# Small ribosomal subunit protein bS20: worked mutations in a helical minibinder

The target is small ribosomal subunit protein bS20, from bacteria.

Target sequence: MPNLKSSKKRARQAIKRTAYNRYWRKTMKTYIKKARKAILAGNLEEARKLVYDAQRMIDKVASKGVIHKREAARRKSRIMGMLAKAEKSMAQTQE

Starting binder sequence, the first parent sequence: PPFSDEEVRAAARKVLAKAEETDDLVDIQDEIDDATMADSDLMRQVQRYLEKEGSPAARRALKAISLLLGQ

Structure prediction before any mutation:
Amino acid sequence: MPNLKSSKKRARQAIKRTAYNRYWRKTMKTYIKKARKAILAGNLEEARKLVYDAQRMIDKVASKGVIHKREAARRKSRIMGMLAKAEKSMAQTQE
Amino acid sequence: PPFSDEEVRAAARKVLAKAEETDDLVDIQDEIDDATMADSDLMRQVQRYLEKEGSPAARRALKAISLLLGQ
Repeated sequence: MPNLKSSKKRARQAIKRTAYNRYWRKTMKTYIKKARKAILAGNLEEARKLVYDAQRMIDKVASKGVIHKREAARRKSRIMGMLAKAEKSMAQTQE
Repeated sequence: PPFSDEEVRAAARKVLAKAEETDDLVDIQDEIDDATMADSDLMRQVQRYLEKEGSPAARRALKAISLLLGQ
């Protein structure tokens, strides 16, 4: 069984990498969730603060290699677009 | 190349399963992002798939996707 030891090492490394990625993806998703909730509730002052925090966390998670730059760009664009639409809707209601 | 029919069906099934578990639109949106890798083209294809469904879960998922796409 010439490669059994290296196969066990690769299995342990894969488990560790999977746990690392899961942790950081979950952390990022928590930030995004808080921002989305504030947007949907119409609390736009808080939503702006939380979107800023989420953008920073998305970039941090991407810098760790947990998500690709393209996914990070899509997630940031999405949350910014949701905020922008909510802000536009509030402005139109006041006219 | 474009997403295959099986990729679209797989993503749609994951989103429907989440929408069966919860009526929280933010939780459903989280699953949509994961199932589609936040890709707008795949989201639109999942949206078209779900429009053929008639269940309450499909209606919740469609509302969640509409909000994500800015529709």

The structures here are computer models, and every verdict on binding is also computed, from how a structure prediction model judged the interface; nothing was measured.

## Leu67→Ile

Leu67 sits on the binder's fourth helix, where its side chain makes only slight contact with the target's Leu40 and Met82. The mutation keeps the side chain nonpolar and the same size, but moves its branch point. Does the Leu67→Ile candidate hold on to the target more tightly?

Seemingly not; its predicted grip stays similar, and the parent sequence is kept. Ile67 still lightly meets Met82 but no longer Leu40, while the backbone of Leu68 gains a hydrogen bond to the target's Arg78. One nonpolar side chain replaces another, which probably explains the small effect.

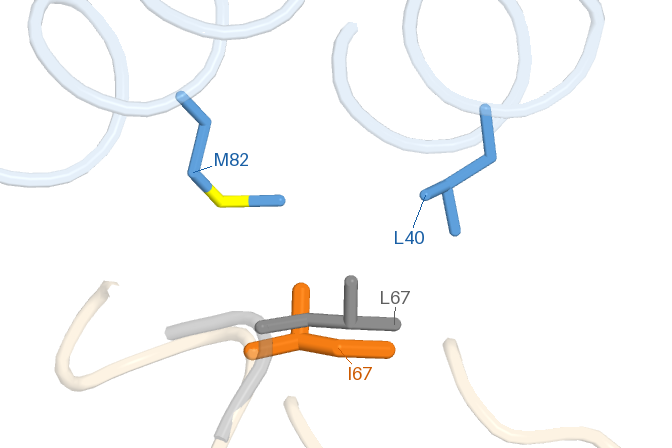
Close-up of Leu67→Ile, with the old side chain in gray, the new one in orange, and the target's Leu40 and Met82 in blue. The close-ups each come from a single predicted structure, whose polar contacts are dashed; the text counts only contacts that most of the models share.

## Leu69→Met

Leu69, also on helix 4, has a faint contact with the target's Arg78. Methionine is likewise nonpolar, but unbranched and more flexible. What does Leu69→Met do to the strength of the complex?

It weakens it, according to the prediction, so the parent sequence stays. Met69 has the same faint contact with Arg78 that Leu69 had. The contacts therefore don't explain the loss.

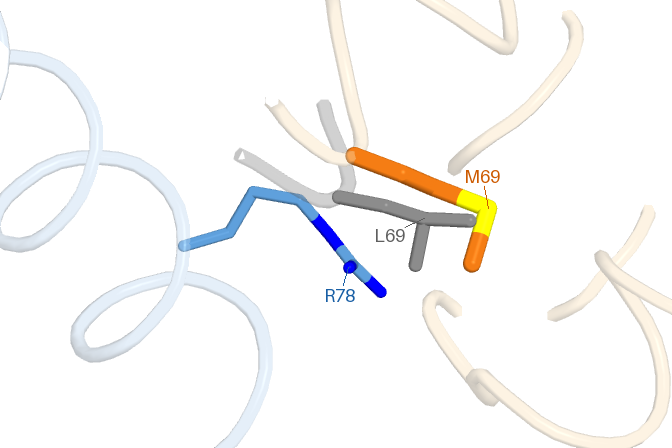
Close-up of Leu69→Met, with the target's Arg78.

## Leu67→Lys

Back at position 67, the leucine that lightly touches the target's Leu40 and Met82 now gives way to a long, positively charged side chain. Determine whether the Leu67→Lys candidate retains, exceeds, or falls short of the binding of the parent sequence.

It falls far short in the prediction, and the parent sequence carries on. The model gives no trustworthy placement for this candidate, so its new contacts can't be read. A likely reason is that lysine brings a charge to a spot lined by two nonpolar target residues.

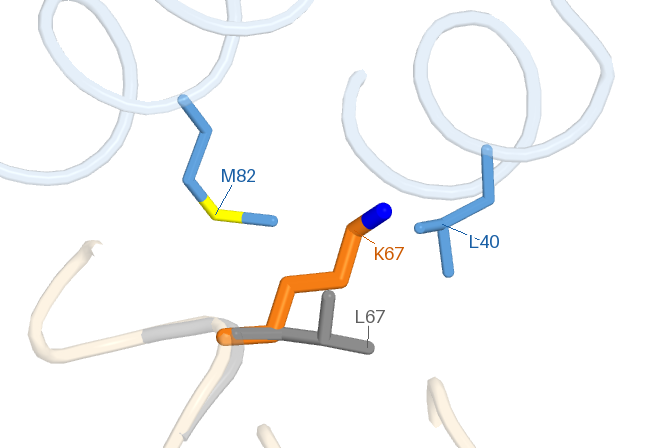
Close-up of Leu67→Lys, with the candidate laid onto the earlier design's pose and the target's Leu40 and Met82 shown.

## Glu21→Ala

Glu21 lies on helix 1 and has no steady contact with the target. Alanine removes its negative charge and most of its side chain. Following Glu21→Ala, how does the binder compare with the parent sequence in its binding to the target?

It is predicted to bind comparably, and the parent sequence remains in place. Ala21 has no steady contact either. The result suggests that the charge at this position matters little to the interface.

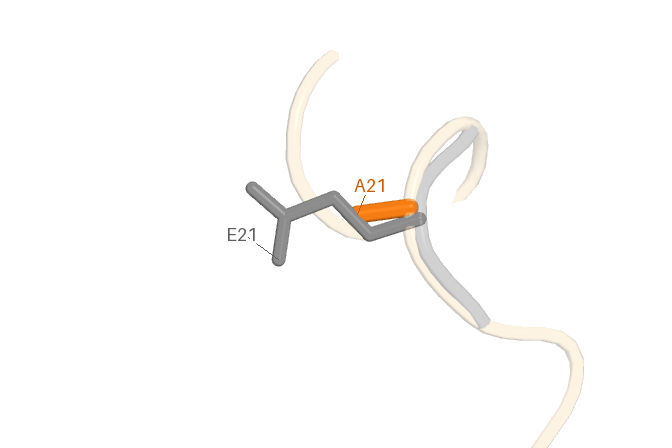
Close-up of Glu21→Ala, where no target residue is near enough to be drawn.

## Gln29→Lys

Gln29, on helix 2, lies against the target's Arg36. Lysine is of similar length but swaps a neutral polar end for a positive charge. Tell me if Gln29→Lys compromises binding.

Yes, binding is badly compromised in the prediction, and the parent sequence is retained. No reliable pose emerges, so the contacts of Lys29 are unknown. Repulsion is the likely problem: the mutation adds a positive charge where the parent side chain meets an arginine.

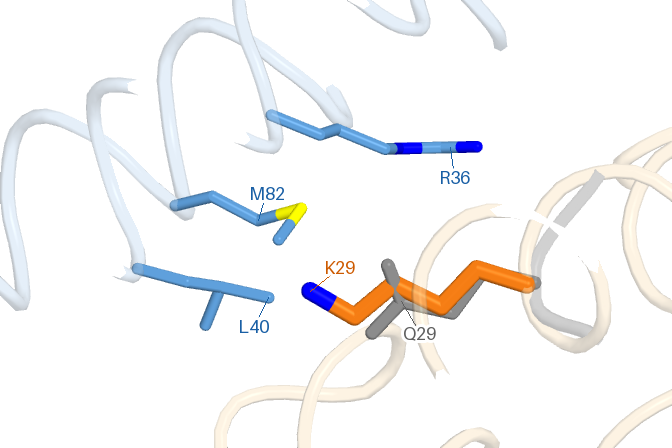
Close-up of Gln29→Lys, with the candidate laid onto the earlier design's pose and the target's Arg36, Leu40 and Met82 shown.

## Asp24→Glu

Asp24 is in the loop before helix 2, at the edge of contact with the target's Lys37. Glutamate keeps the negative charge and adds length. Does the Asp24→Glu candidate hold on to the target more tightly?

Seemingly not; the predicted grip is about the same, and the parent sequence stands. Glu24 has no steady contact with the target. Since the original contact was slight and the charge is unchanged, a small effect is unsurprising.

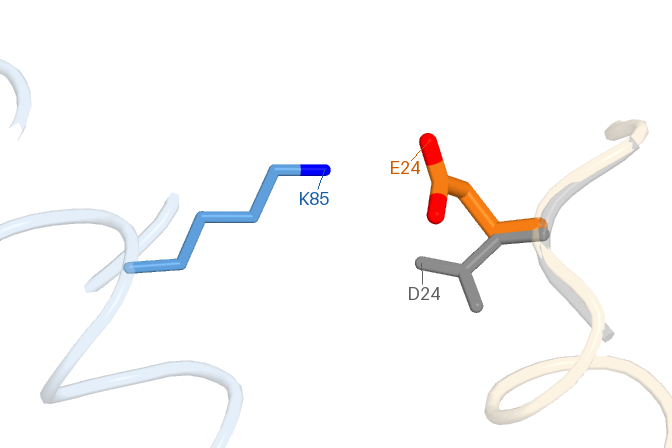
Close-up of Asp24→Glu, with the old binder laid onto the new pose and the target's Lys85 shown.

## Gly70→Arg

Gly70 is in the loop near the binder's end, and its backbone hydrogen-bonds to the target's Lys85. Arginine adds a long, positively charged side chain. What does Gly70→Arg do to the strength of the complex?

The prediction is that it weakens it; the parent sequence is unchanged. The backbone bond to Lys85 survives. Elsewhere, the binder's Asp33 trades its salt bridge with Arg75 for one with Arg78, and Leu68 exchanges its side-chain contact with Arg78 for a backbone hydrogen bond. An added positive charge near a lysine is a plausible cost.

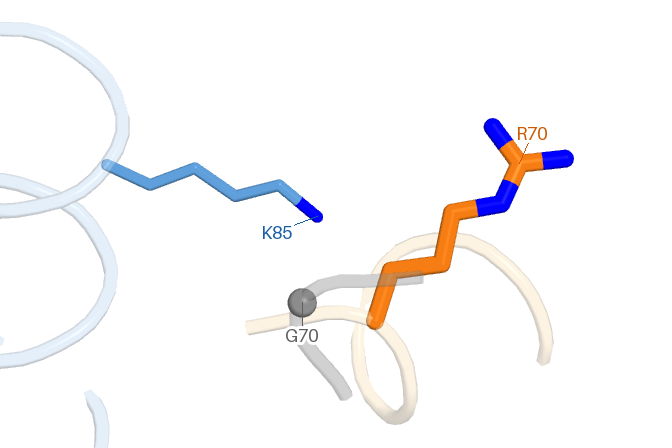
Close-up of Gly70→Arg, with the target's Lys85.

## Ser40→Val

Ser40, on helix 3, hydrogen-bonds to the target's Arg78. Valine is nonpolar, and its side chain can't form such a bond. Determine whether the Ser40→Val candidate retains, exceeds, or falls short of the binding of the parent sequence.

It falls far short, by the model's estimate, and the parent sequence goes forward. The candidate's pose is too uncertain to reveal what Val40 touches. Losing a polar partner for Arg78 probably contributes.

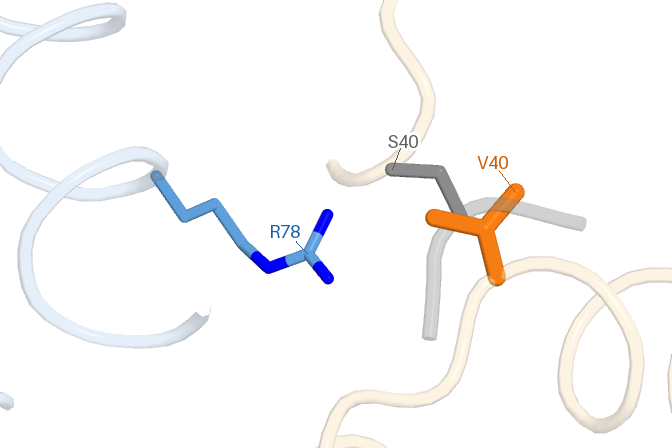
Close-up of Ser40→Val, with the target's Arg78.

## Asp34→Gln

Asp34, on helix 2, forms salt bridges with three target residues, Arg25, Lys29 and Arg75, and also rests against Lys29. Glutamine is longer and polar, but uncharged. Following Asp34→Gln, how does the binder compare with the parent sequence in its binding to the target?

It is expected to bind comparably, so the parent sequence is not replaced. Gln34 keeps a hydrogen bond to Lys29, and the neighboring Asp33 gains contact with Arg75. Polar contact may partly make up for the lost charge.

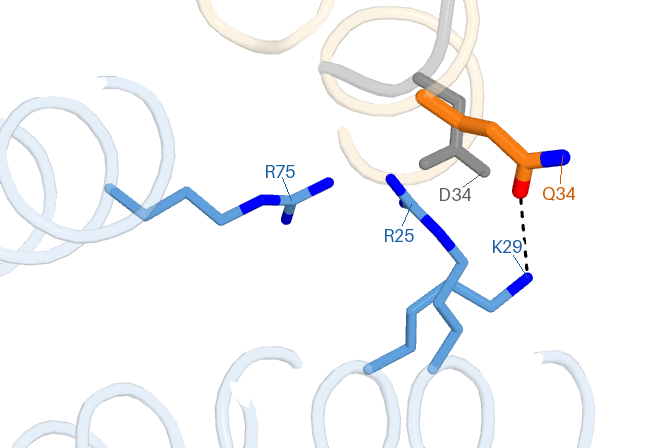
Close-up of Asp34→Gln, with the target's Arg25, Lys29 and Arg75.

## Asp34→Gly

The same aspartate, with the same three salt bridges, is now replaced by glycine, which has no side chain beyond a hydrogen. Tell me if Asp34→Gly compromises binding.

Yes, binding is predicted to be compromised, and the parent sequence persists. Gly34 only grazes Arg75, and the backbone bond from the binder's Gln71 to Lys85 disappears too. Beside the glutamine result, this suggests that position 34 needs a polar side chain more than it strictly needs a charge.

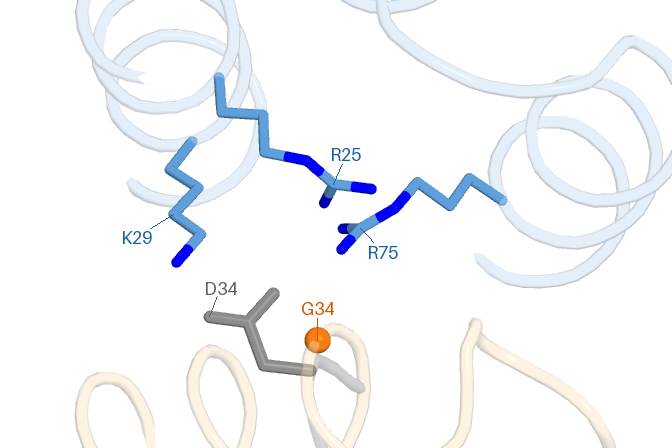
Close-up of Asp34→Gly, with the target's Arg25, Lys29 and Arg75.

## Leu68→Ile

Leu68, on helix 4, lies against the target's Arg78. Isoleucine has the same size and nonpolar character, with a different branch point. Does the Leu68→Ile candidate hold on to the target more tightly?

Seemingly not; its predicted grip loosens, and the parent sequence is kept. Ile68 still rests against Arg78, but the backbone bonds from Gly70 and Gln71 to Lys85 are gone, and Asp33 switches its salt bridge from Arg75 to Arg78. The direct contact persists, so the loss may come from these changes nearby.

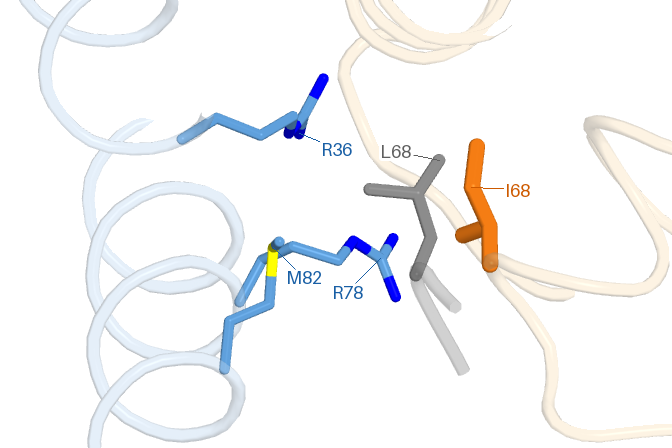
Close-up of Leu68→Ile, with the target's Arg36, Arg78 and Met82.

## Met37→Asp

Met37 is in the loop between helices 2 and 3, where its backbone hydrogen-bonds to the target's Arg74. Aspartate exchanges a nonpolar side chain for a shorter, negatively charged one. What does Met37→Asp do to the strength of the complex?

Nothing notable, the prediction says, and the parent sequence holds its place. The backbone bond remains and Asp37 adds a salt bridge with Arg74, but it also sits near the like-charged Glu71, and the binder's Asp39 loses its contact with Arg74. Attraction and repulsion may roughly cancel.

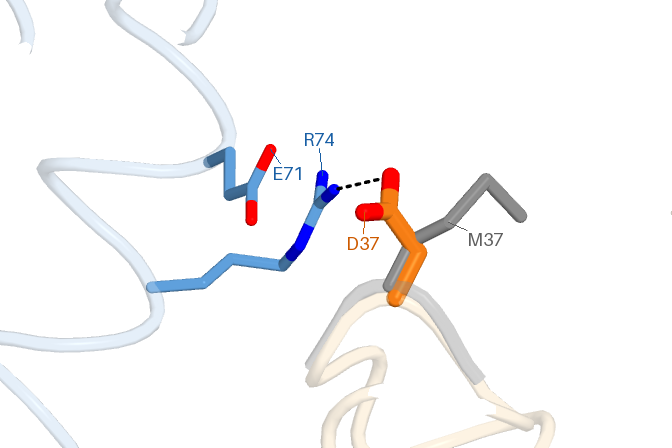
Close-up of Met37→Asp, with the target's Glu71 and Arg74.

## Ser40→Glu

Ser40, the hydrogen-bonding partner of the target's Arg78, is now replaced by a larger, negatively charged residue. Determine whether the Ser40→Glu candidate retains, exceeds, or falls short of the binding of the parent sequence.

It falls short in the prediction, and the parent sequence continues. Glu40 does form a salt bridge with Arg78, as does Asp33, which gives up Arg75. However, the backbone bonds from Gly70 and Gln71 to Lys85 are lost. The added bulk may be a burden that the new charge pairing doesn't repay.

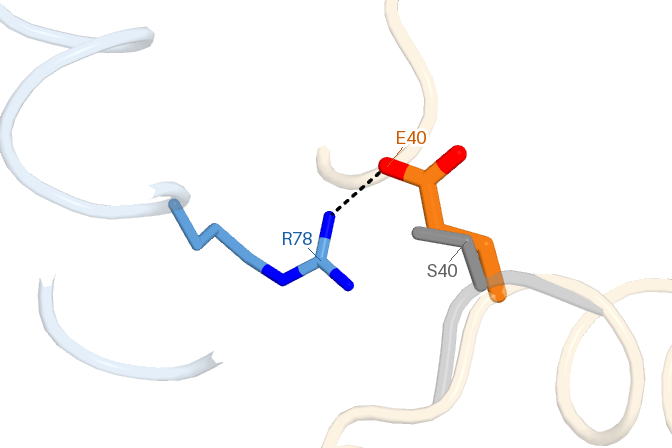
Close-up of Ser40→Glu, with the target's Arg78.

## Ile32→Val

Ile32 is on helix 2 but has no steady contact with the target. Valine is slightly smaller and equally nonpolar. Following Ile32→Val, how does the binder compare with the parent sequence in its binding to the target?

The model expects comparable binding, and the parent sequence stays. Val32 makes no steady contact either, so a mild change away from the target seems to leave the interface undisturbed.

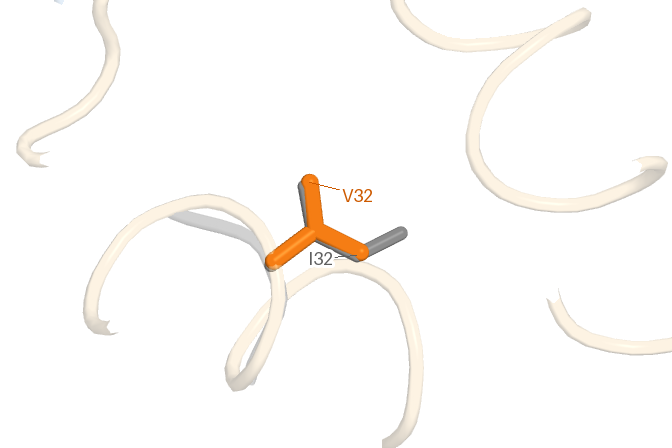
Close-up of Ile32→Val, where no target residue is near enough to be drawn.

## Leu68→Glu

Leu68, which lies against the target's Arg78, now becomes a negatively charged residue facing a basic surface. Tell me if Leu68→Glu compromises binding.

Yes, it is predicted to be compromised, and the parent sequence remains. Glu68 gains salt bridges with Arg36 and Arg78 and a backbone hydrogen bond to Arg78, yet the backbone bonds from Gly70 and Gln71 to Lys85 vanish, as they do with isoleucine here. New charge pairs evidently don't guarantee a better predicted complex.

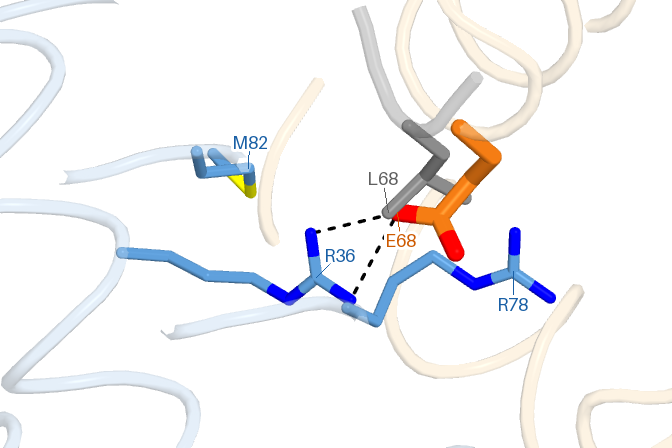
Close-up of Leu68→Glu, with the target's Arg36, Arg78 and Met82.

## Gln29→Met

Gln29, resting against the target's Arg36, is now exchanged for a side chain of similar length that is nonpolar and uncharged. Does the Gln29→Met candidate hold on to the target more tightly?

Seemingly yes, and by a large predicted margin; this candidate becomes the new parent sequence. Met29 keeps the contact with Arg36 and adds one with the target's Met82. A nonpolar side chain probably suits Met82 better than glutamine does, without the positive charge that lysine would bring.

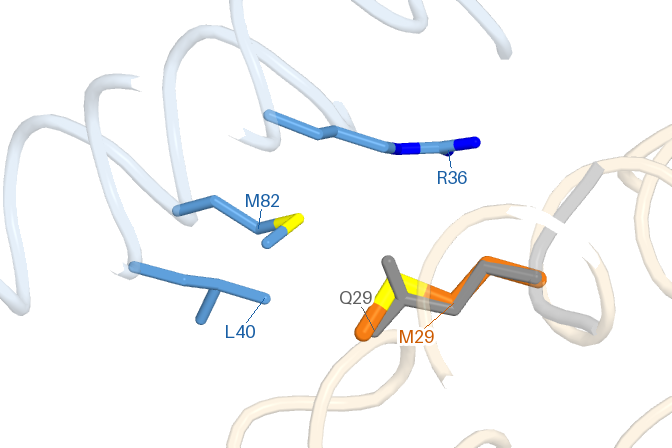
Close-up of Gln29→Met, with the target's Arg36, Leu40 and Met82.

## Val46→Ala

With Met29 in place, attention moves to Val46 on helix 3, which has no steady contact with the target. Alanine is smaller and still nonpolar. What does Val46→Ala do to the strength of the complex?

It strengthens it, in the model's view, and Ala46 joins Met29 in the parent sequence. Ala46 itself touches nothing on the target. Around Arg78, Asp33 adds a salt bridge and Thr36 adds hydrogen bonds from both backbone and side chain, while Ala38's backbone bond and Leu68's contact are lost. Gly70's bond to Lys85 goes as well. Any benefit must be indirect, and these mixed changes don't settle its cause.

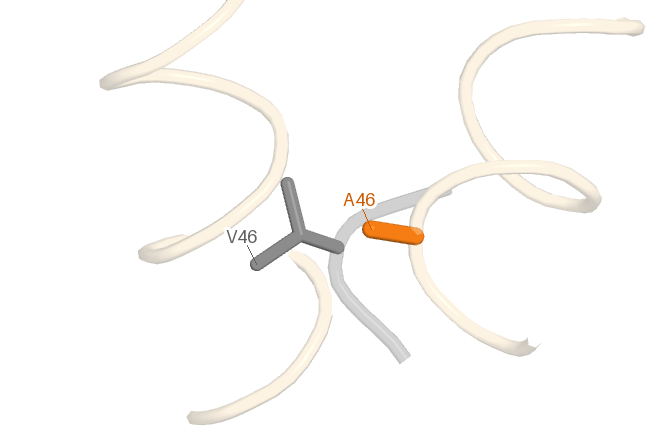
Close-up of Val46→Ala, where no target residue is near enough to be drawn.

## Leu67→Ile, with Met29 and Ala46 present

Leu67 now rests firmly against the target's Leu40. The isoleucine swap returns in this changed setting. Determine whether the Leu67→Ile candidate retains, exceeds, or falls short of the binding of the parent sequence.

It exceeds it, by prediction, and is carried forward. Ile67 meets both Leu40 and Met82, and Gly70's backbone bond to Lys85 reappears. The fuller nonpolar contact is a plausible reason. The same swap made little difference in the starting design, so its value seems to depend on the surroundings.

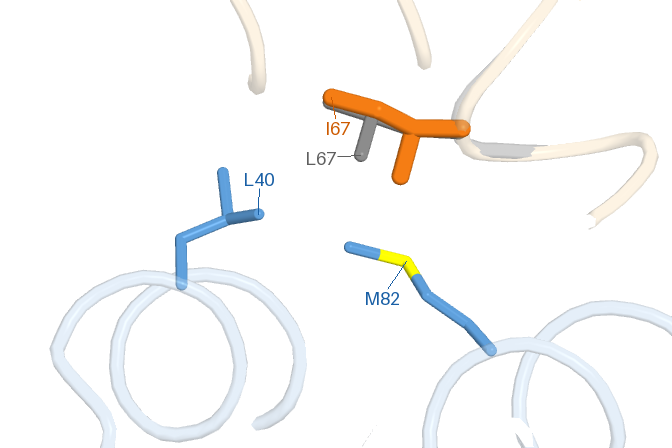
Close-up of Leu67→Ile in the later parent sequence, with the target's Leu40 and Met82.

## The final design

The best design overall carries Gln29→Met + Val46→Ala + Leu67→Ile, and its predicted binding is far better than that of the starting sequence.

Final binder sequence: PPFSDEEVRAAARKVLAKAEETDDLVDIMDEIDDATMADSDLMRQAQRYLEKEGSPAARRALKAISILLGQ

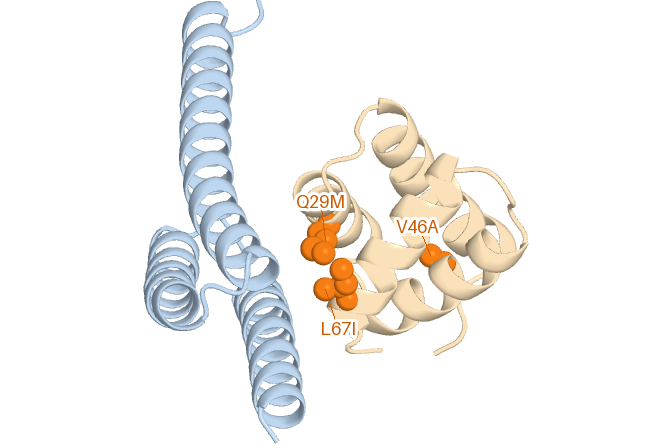
The whole final complex, with the target in pale blue, the binder in pale orange, and the side chains that differ from the start as orange spheres.

## What this target wants from a binder

The predictions favor a binder that matches a strongly basic helical surface while filling its small nonpolar patch. In the final model, the binder's Asp24, Asp27, Asp30, Asp33 and Asp34 all form salt bridges with target lysines or arginines. Of the four on helix 2, only Asp34 was tested: glutamine is tolerated there, glycine is not. Keeping a polar side chain at that position is therefore the safer choice.

Positions 29 and 67 serve the nonpolar patch around the target's Leu40 and Met82. Both favor uncharged, nonpolar side chains: methionine at 29, and isoleucine at 67 once the other two mutations are present. Lysine is predicted to be very harmful at either one, and arginine at position 70 also weakens the complex. Adding positive charge near this basic surface is best avoided.

More negative charge is not automatically better. Glutamate at position 40 or 68 pairs with target arginines and still lowers predicted binding, while aspartate at 37 changes little. Serine is the best residue tried at 40, and leucine the best at 68 and 69, though the contacts don't explain the preference at 69.

Finally, residues away from the target can matter. Val46→Ala helps without touching it, whereas Glu21→Ala and Ile32→Val do almost nothing. Such positions are worth testing, but their effects are hard to foresee from contacts alone.